Fitting a nanobody to a CENP-V/GFA domain

The site on this CENP-V/GFA domain-containing protein from Pseudomonadota poses a mixed chemical problem. Acidic side chains and strand backbone need polar partners to replace the water they lose on binding, while aromatic and aliphatic groups close by offer surface for nonpolar packing.

Target sequence: MKVTGKCLCEQVRYQINGPLHNASHCHCSMCRRQHGSAFATYASVTPSNFTWLSGSELVECYETANGGGWCFCRVCGATLAGMDNGQITSITLGTVEGDPGITPQYHIFVDSKASWYTISDKLVQYSQRKPDTPSDH

Starting nanobody (VHH) sequence: QVQLQESGGGLVQSGGSLRLSCAASRNIISKLAVGWYRQAPGNQRELVASINTLGYTQYVDSVKGRFTISRDIAENTVYLQMNSLNPEDTAVYYCKGREVTEEGLRTYWGKGTQVTVSS

Co-folded model of the target and the binder:
């Protein structure tokens, strides 16, 4: 299965040769601030399945002190992928072209949810990370 | 393949200064996001300062105003100027480079340089 995505200006494009996993809404404060939104929606990828199809010279990454971070297009600002310990470990579902083959399955870090946002779906809510999964950011 | 080599460490008295250098084995510094990390015995390696491919810098709170990261693209080297050193700055300092490649991200680590600050 191949999933492709692109930034807003379309100059950066990526491909994932394989399935996505663990699609979720993350309410942690870093995700809210980095995306400028109530939460970030992303899915995990196996790093070896990810490639930049074009525009990799336009990709900039912001790394946090703990080794997590985000990679975005420095021209248009779109966040495309998340990283952990020097590897691409997730992609932002809003940047996927067409059907990613997965939908969000749960909310994480709900203890940090924006006070002005109300979750109205029936998905499982975790106060922190989902038990028995690696960090998503 | 890129190799990073730190230099400039050593023994210095409290209040003193040192300048660390991180030289790349080939002309690539303009394409690397570079960070300085440190590890004291018994502790985890921690970020100290970083400079991205556009030249924007970031510092952890404990070193702000005392440390300055910079780069010289022509000399293919990143520097960490460390002023007003205190014993808590004693650690092995490592240079890390991160490159965006077709396969995603590639990370390069130096072997480290010891900084010792005596009281």

Residues are numbered sequentially along each chain, not by an antibody scheme. All structures and binding changes here come from computation, and none has been measured. Every replacement is in the binder, and each variant is built on and compared with the running best, initially the starting design.

In CDR3, R98 forms a salt bridge with target E63, hydrogen bonds to the C61 backbone and packs against M83. What does R98G do?

Prediction: The variant is expected to bind worse, and its placement on the target is uncertain. Glycine has no side chain, so the likely cost is losing arginine's charge, hydrogen bonding and reach together.

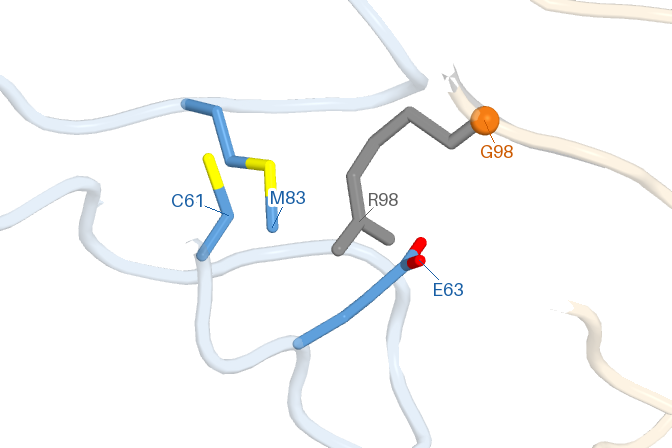
R98G, overlaid on the earlier pose near target C61, E63 and M83, with the old side chain gray, the new orange and target residues blue. These views use one predicted model apiece and draw its polar contacts as dashes; the description keeps to bonds found in a majority of the models.

Also in CDR3, T101 grazes target W52, while L105 rests against C71, M83, G86 and I88. How does T101E/L105K fare?

Prediction: The effect is negative, with no reliable binding geometry. A charged lysine probably suits leucine's nonpolar surroundings poorly, though the glutamate may contribute.

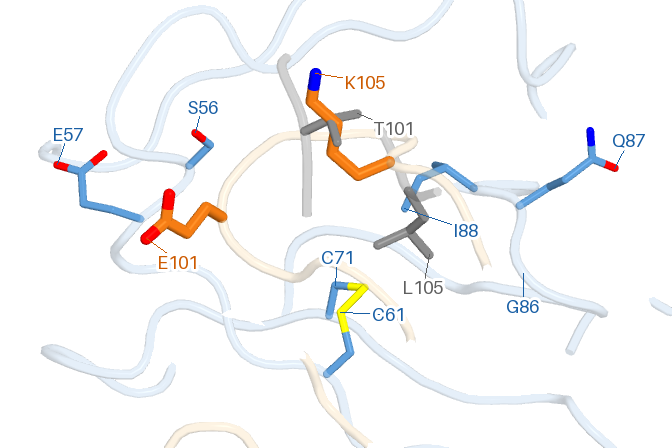
T101E/L105K, overlaid on the earlier pose near target C61, C71, G86 and I88.

The backbone of CDR3 residue E102 hydrogen bonds to that of target W52. What follows from E102P?

Prediction: The modelled interface improves, and P102 joins the running best. The backbone bond survives, as proline can still accept one through its carbonyl. Its ring may steady the loop, and removing a negative charge may suit this acidic site.

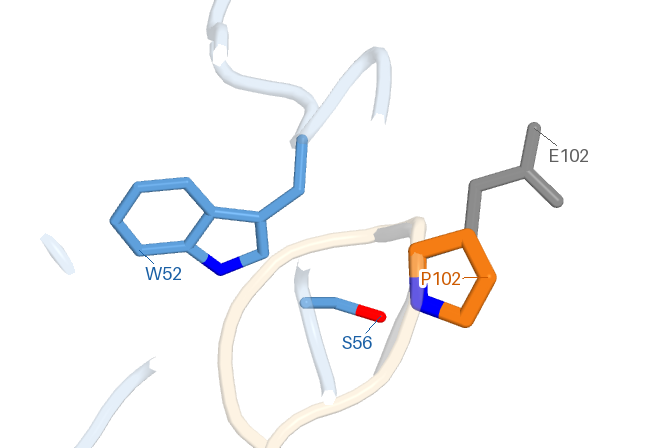
E102P beside target W52 and S56.

At the base of CDR3, K96 forms a salt bridge with target E63, while T101 brushes W52 and S56. What about K96P/T101N?

Prediction: This pair is expected to hurt greatly, and no dependable pose emerges. Proline removes the charge and could distort the strand leading into the loop, but asparagine's share is unknown.

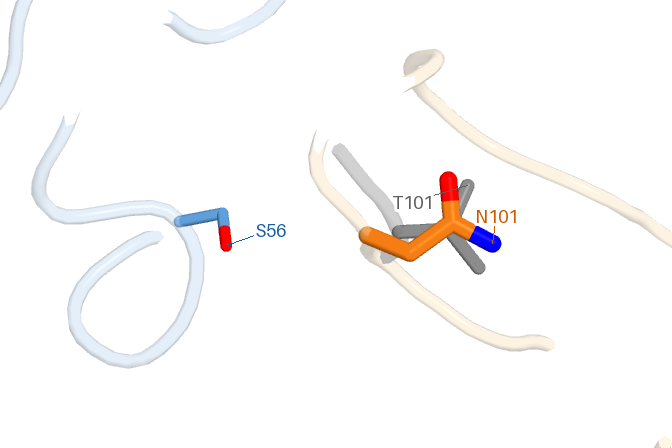
T101N near target S56.

V100 in CDR3 nestles against target W52, S56 and V59, and the G104 backbone hydrogen bonds to W52. What is the effect of V100I/G104S?

Prediction: Modelled binding is far worse, and the complex is poorly defined. Both changes are modest, but valine may already fill its space, or the loop may need a backbone shape that favors glycine.

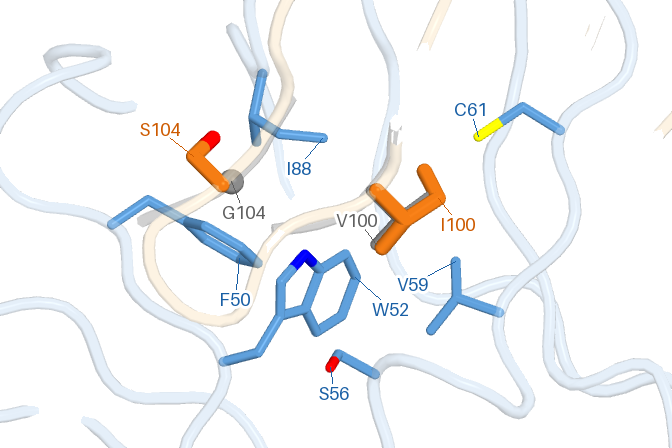
V100I/G104S among target F50, W52, S56 and V59.

In CDR2, L54 lies against target R74, and Q58 both packs and hydrogen bonds with Y62. T107 in CDR3 only skims G86. What does L54M/Q58R/T107Y bring?

Prediction: The variant is predicted to bind better, and all three replacements are carried forward. M54 covers E60 as well as R74, R58 keeps the Y62 contacts and adds a hydrogen bond to the E63 backbone, and Y107 packs against G86. Binder T53 and R98 gain polar contacts with E60, although the R98–M83, G104–W52 and L105–G86 contacts lapse. Longer reach plausibly helps, but no single replacement can take the credit.

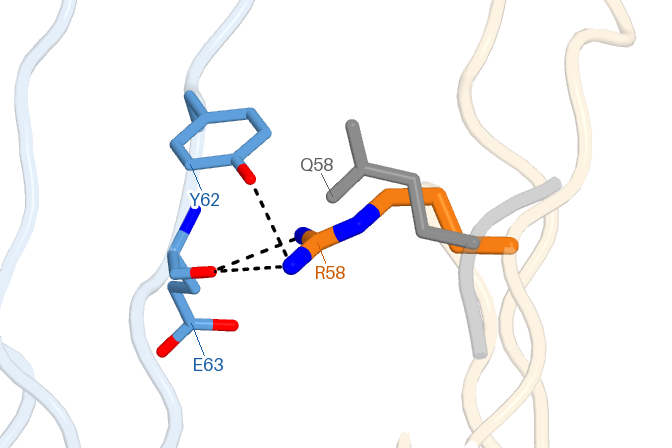
Q58R beside target Y62 and E63.

In the running best, P102 holds the backbone bond to target W52, G104 lightly touches that residue, and L105 meets M83 and I88. How does P102V/G104T/L105F compare?

Prediction: The modelled interface deteriorates sharply, leaving no trustworthy arrangement. Two branched residues could reshape the loop, and phenylalanine may be too bulky for leucine's place.

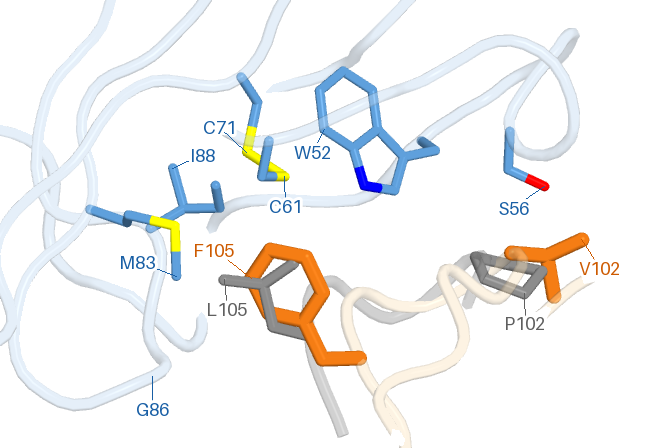
P102V and L105F with target W52, C71, M83 and I88.

E103 in CDR3 makes glancing contact with target F50, and L105 sits against M83 and I88. What happens with E103Y/L105A?

Prediction: The effect is strongly negative. Y103 only brushes F50 and T51. A105 packs and forms a backbone bond with G86 but leaves M83 and I88, while binder V100 loses W52 and S56. New contacts from R98 and Y107 apparently cannot offset the lost packing.

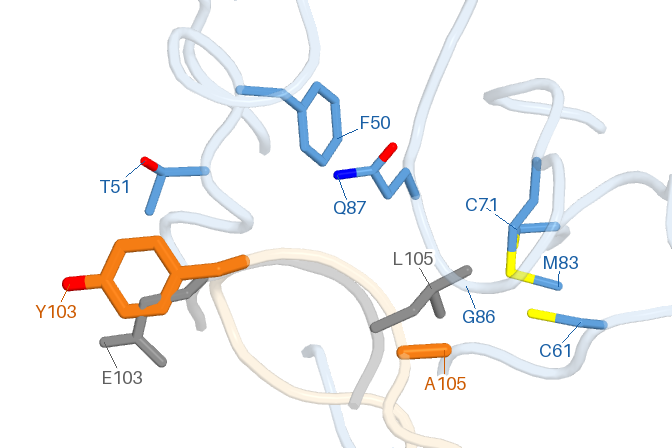
E103Y/L105A near target F50, T51, M83 and G86.

R58 engages target Y62 and the E63 backbone, while V100 fits against W52, S56 and V59. Where does R58Y/V100Y lead?

Prediction: It is expected to bind much worse, and its docking is unresolved. Tyrosine may crowd valine's site, and at position 58 it cannot reproduce arginine's flexible, charged tip.

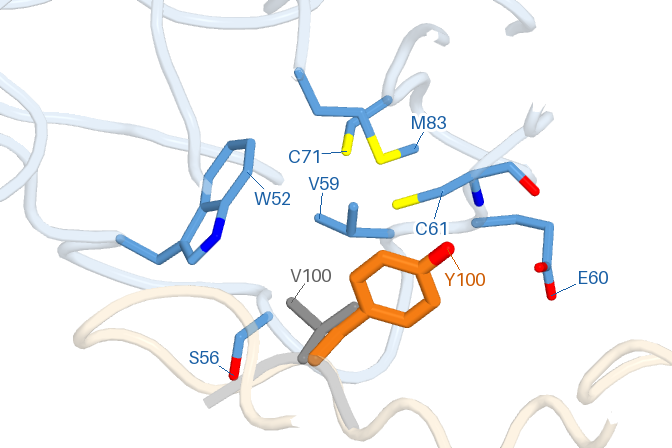
V100Y, overlaid on the earlier pose among target W52, S56, V59 and C61.

R58 contacts target Y62 and the E63 backbone, and K96 pairs with the E63 carboxylate. What does R58W/K96R do?

Prediction: The modelled interface deteriorates. R96 preserves the salt bridge, whereas W58 finds no lasting contact with the target. That points to position 58 as the likelier cause.

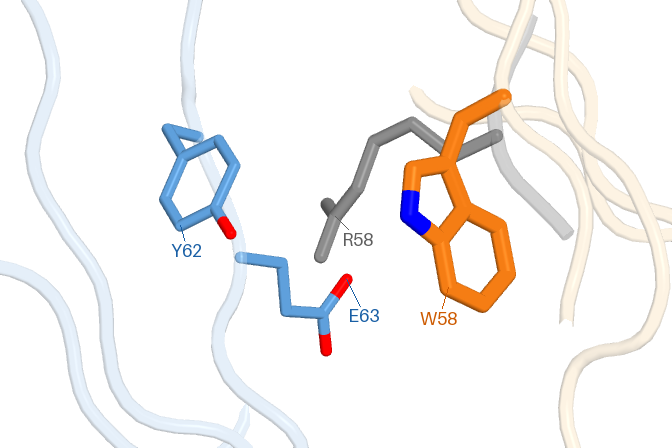
R58W near target Y62 and E63.

What if R58, beside target Y62 and E63, and L105, against M83 and I88, change together as R58K/L105Y?

Prediction: A large loss of binding is expected, with no convincing pose. Lysine keeps the charge but lacks arginine's flat hydrogen-bonding group, and tyrosine may overfill the nonpolar patch.

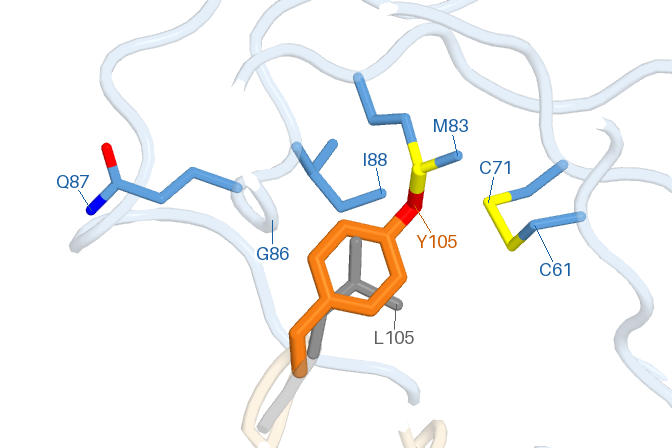
L105Y among target C71, M83, G86 and I88.

With E103 skimming target F50 and L105 covering M83 and I88, what is the result of E103K/L105N?

Prediction: The replacements are expected to hurt. K103 merely grazes F50 and T51. Both N105 and binder Y107 hydrogen bond to the G86 backbone, but leucine's packing is gone, suggesting that these polar contacts are a poor substitute.

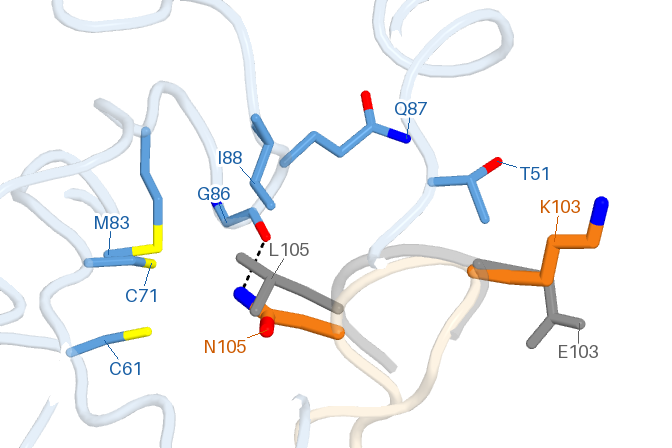
E103K/L105N near target T51, M83, G86 and I88.

Neither K31 in CDR1 nor E99 in CDR3 touches the target consistently. What comes of K31R/E99L?

Prediction: The effect is positive, and both enter the running best. R31 packs against target E57, L99 still has no stable contact, and binder Y107 gains a hydrogen bond to E63. The added contacts may help, as may shedding a negative charge near an acidic surface.

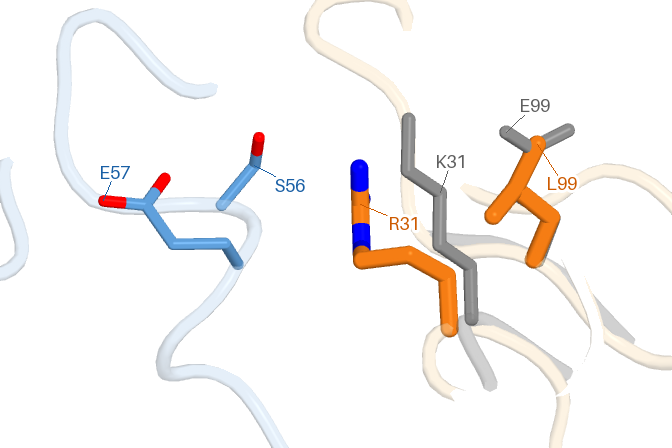
K31R/E99L with target S56 and E57.

I29 in CDR1 has no regular target partner, while M54 spans target E60 and R74. How does I29S/M54L fare?

Prediction: The variant is expected to bind worse. S29 stays out of contact, and L54 reaches only R74. Binder N52 gains a hydrogen bond to E60, but R98 loses its bond to the C61 backbone. Methionine's reach may matter, or serine may weaken the nanobody's internal packing.

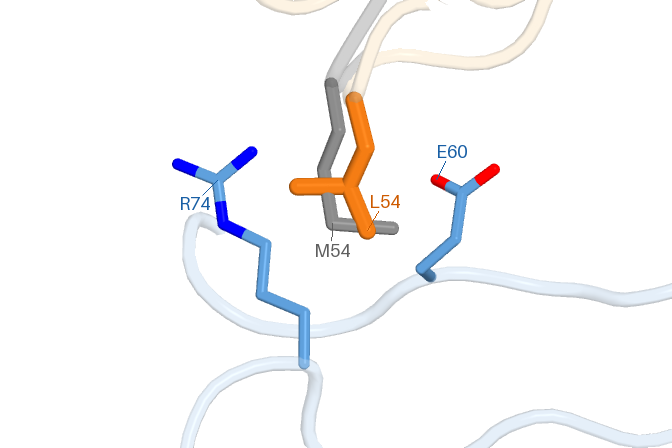
M54L beside target E60 and R74.

L105 lies against target M83 and I88. What does L105I do on its own?

Prediction: Modelled binding is essentially unchanged, so the running best keeps leucine. I105 retains both partners and adds G86, while binder R98 gains packing with E63. The patch seems to accept either aliphatic shape at this size.

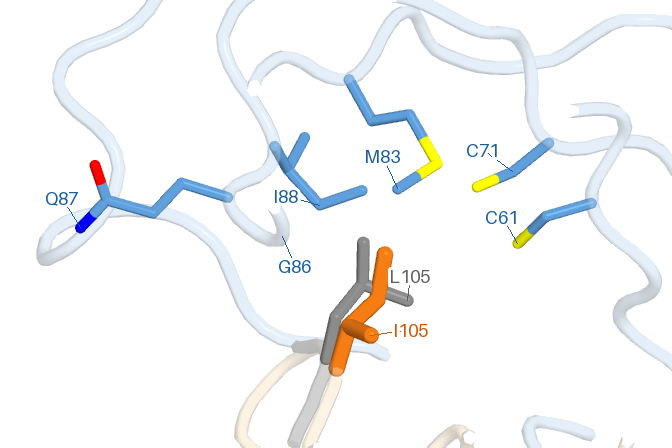
L105I among target M83, G86 and I88.

M54 covers target E60 and R74, R58 meets Y62 and the E63 backbone, and L105 touches M83 and I88. What about M54E/R58K/L105Y?

Prediction: The effect is heavily negative, and the binding mode is uncertain. R58K/L105Y already fares badly without M54E, so this says little about glutamate, which might attract R74 but repel E60.

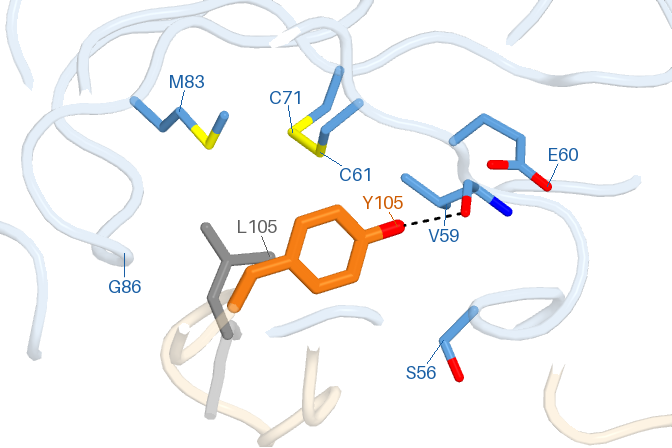
L105Y with target C61, C71, M83 and G86.

I29 makes no sustained target contact, and T101 just brushes target W52 and S56. What follows from I29L/T101I?

Prediction: The pair is expected to help and is carried forward. L29 remains off the interface, I101 only grazes W52, and binder G104 regains its backbone hydrogen bond to W52. The replaced residues' contacts do not explain the gain, which may come from loop shape.

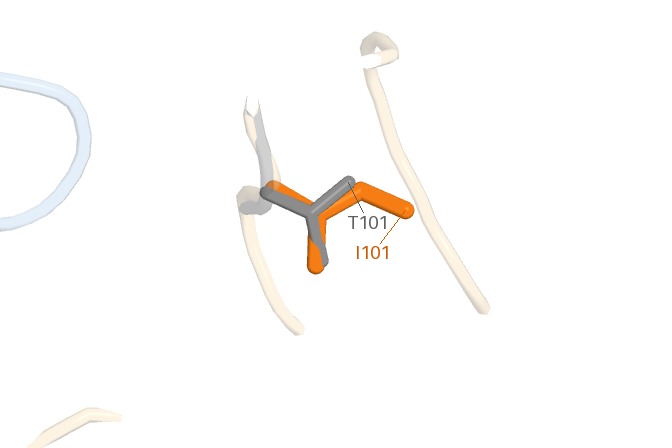
T101I, with no target residue near enough to be drawn.

N52 in CDR2 packs and hydrogen bonds with target E60, while Y107 hydrogen bonds to E63 and rests on G86. What does N52H/Y107R do?

Prediction: It is expected to bind far worse. H52 keeps E60 and adds a bond to the C61 backbone. R107 packs against N85 and G86 and bonds to the N85 backbone, but gives up E63. Binder K96 and L105 gain contacts with E63 and C71, respectively, yet T53 loses its backbone bond to E60, and both T53 and M54 lose R74. A disturbed CDR2 fit could outweigh the additions.

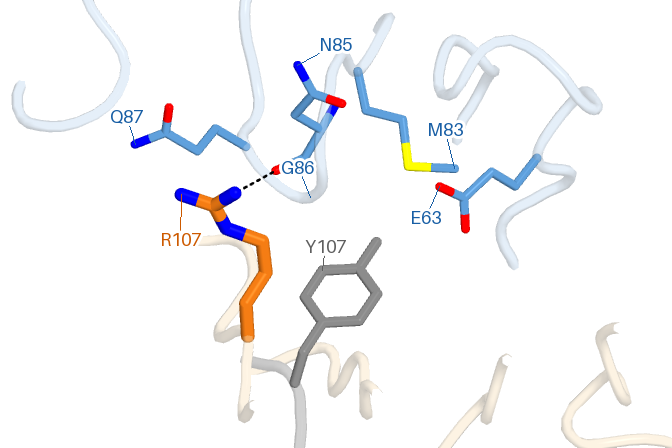
Y107R near target E63, N85 and G86.

The overall best carries I29L/K31R/L54M/Q58R/E99L/T101I/E102P/T107Y. It is predicted to bind far better than the starting design, with a confidently modelled interface.

Final sequence: QVQLQESGGGLVQSGGSLRLSCAASRNILSRLAVGWYRQAPGNQRELVASINTMGYTRYVDSVKGRFTISRDIAENTVYLQMNSLNPEDTAVYYCKGRLVIPEGLRYYWGKGTQVTVSS

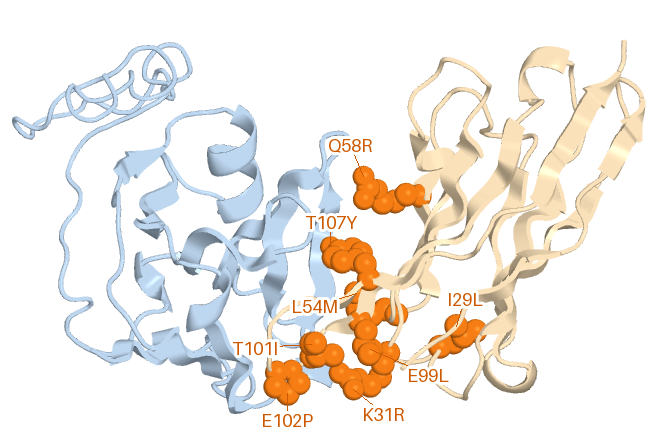
The final complex, with the target pale blue, the binder pale orange and side chains that differ from the start as orange spheres.

For this target, the predictions favor positive and hydrogen-bonding groups along the acidic strand. Binder R98 pairs with target E60 and E63 and bonds to the C61 backbone, while R58 engages Y62 and the E63 backbone. Binder N52, T53 and M54 gather around target E60, the latter two also reaching R74. At the margins, binder R31 meets target E57, and Y107 links E63 and G86.

In CDR3, they favor moderately sized aliphatic side chains: valine at 100 against target W52, S56 and V59, and leucine or isoleucine at 105 against M83 and I88. Proline at 102 and glycine at 104 support backbone bonds to target W52. The predictions argue against removing R98, replacing R58 or G104, enlarging V100, or making position 105 tiny, polar, charged or aromatic. Apart from the R98 result, these cautions rest on combined replacements, so the blame on any one position remains an inference.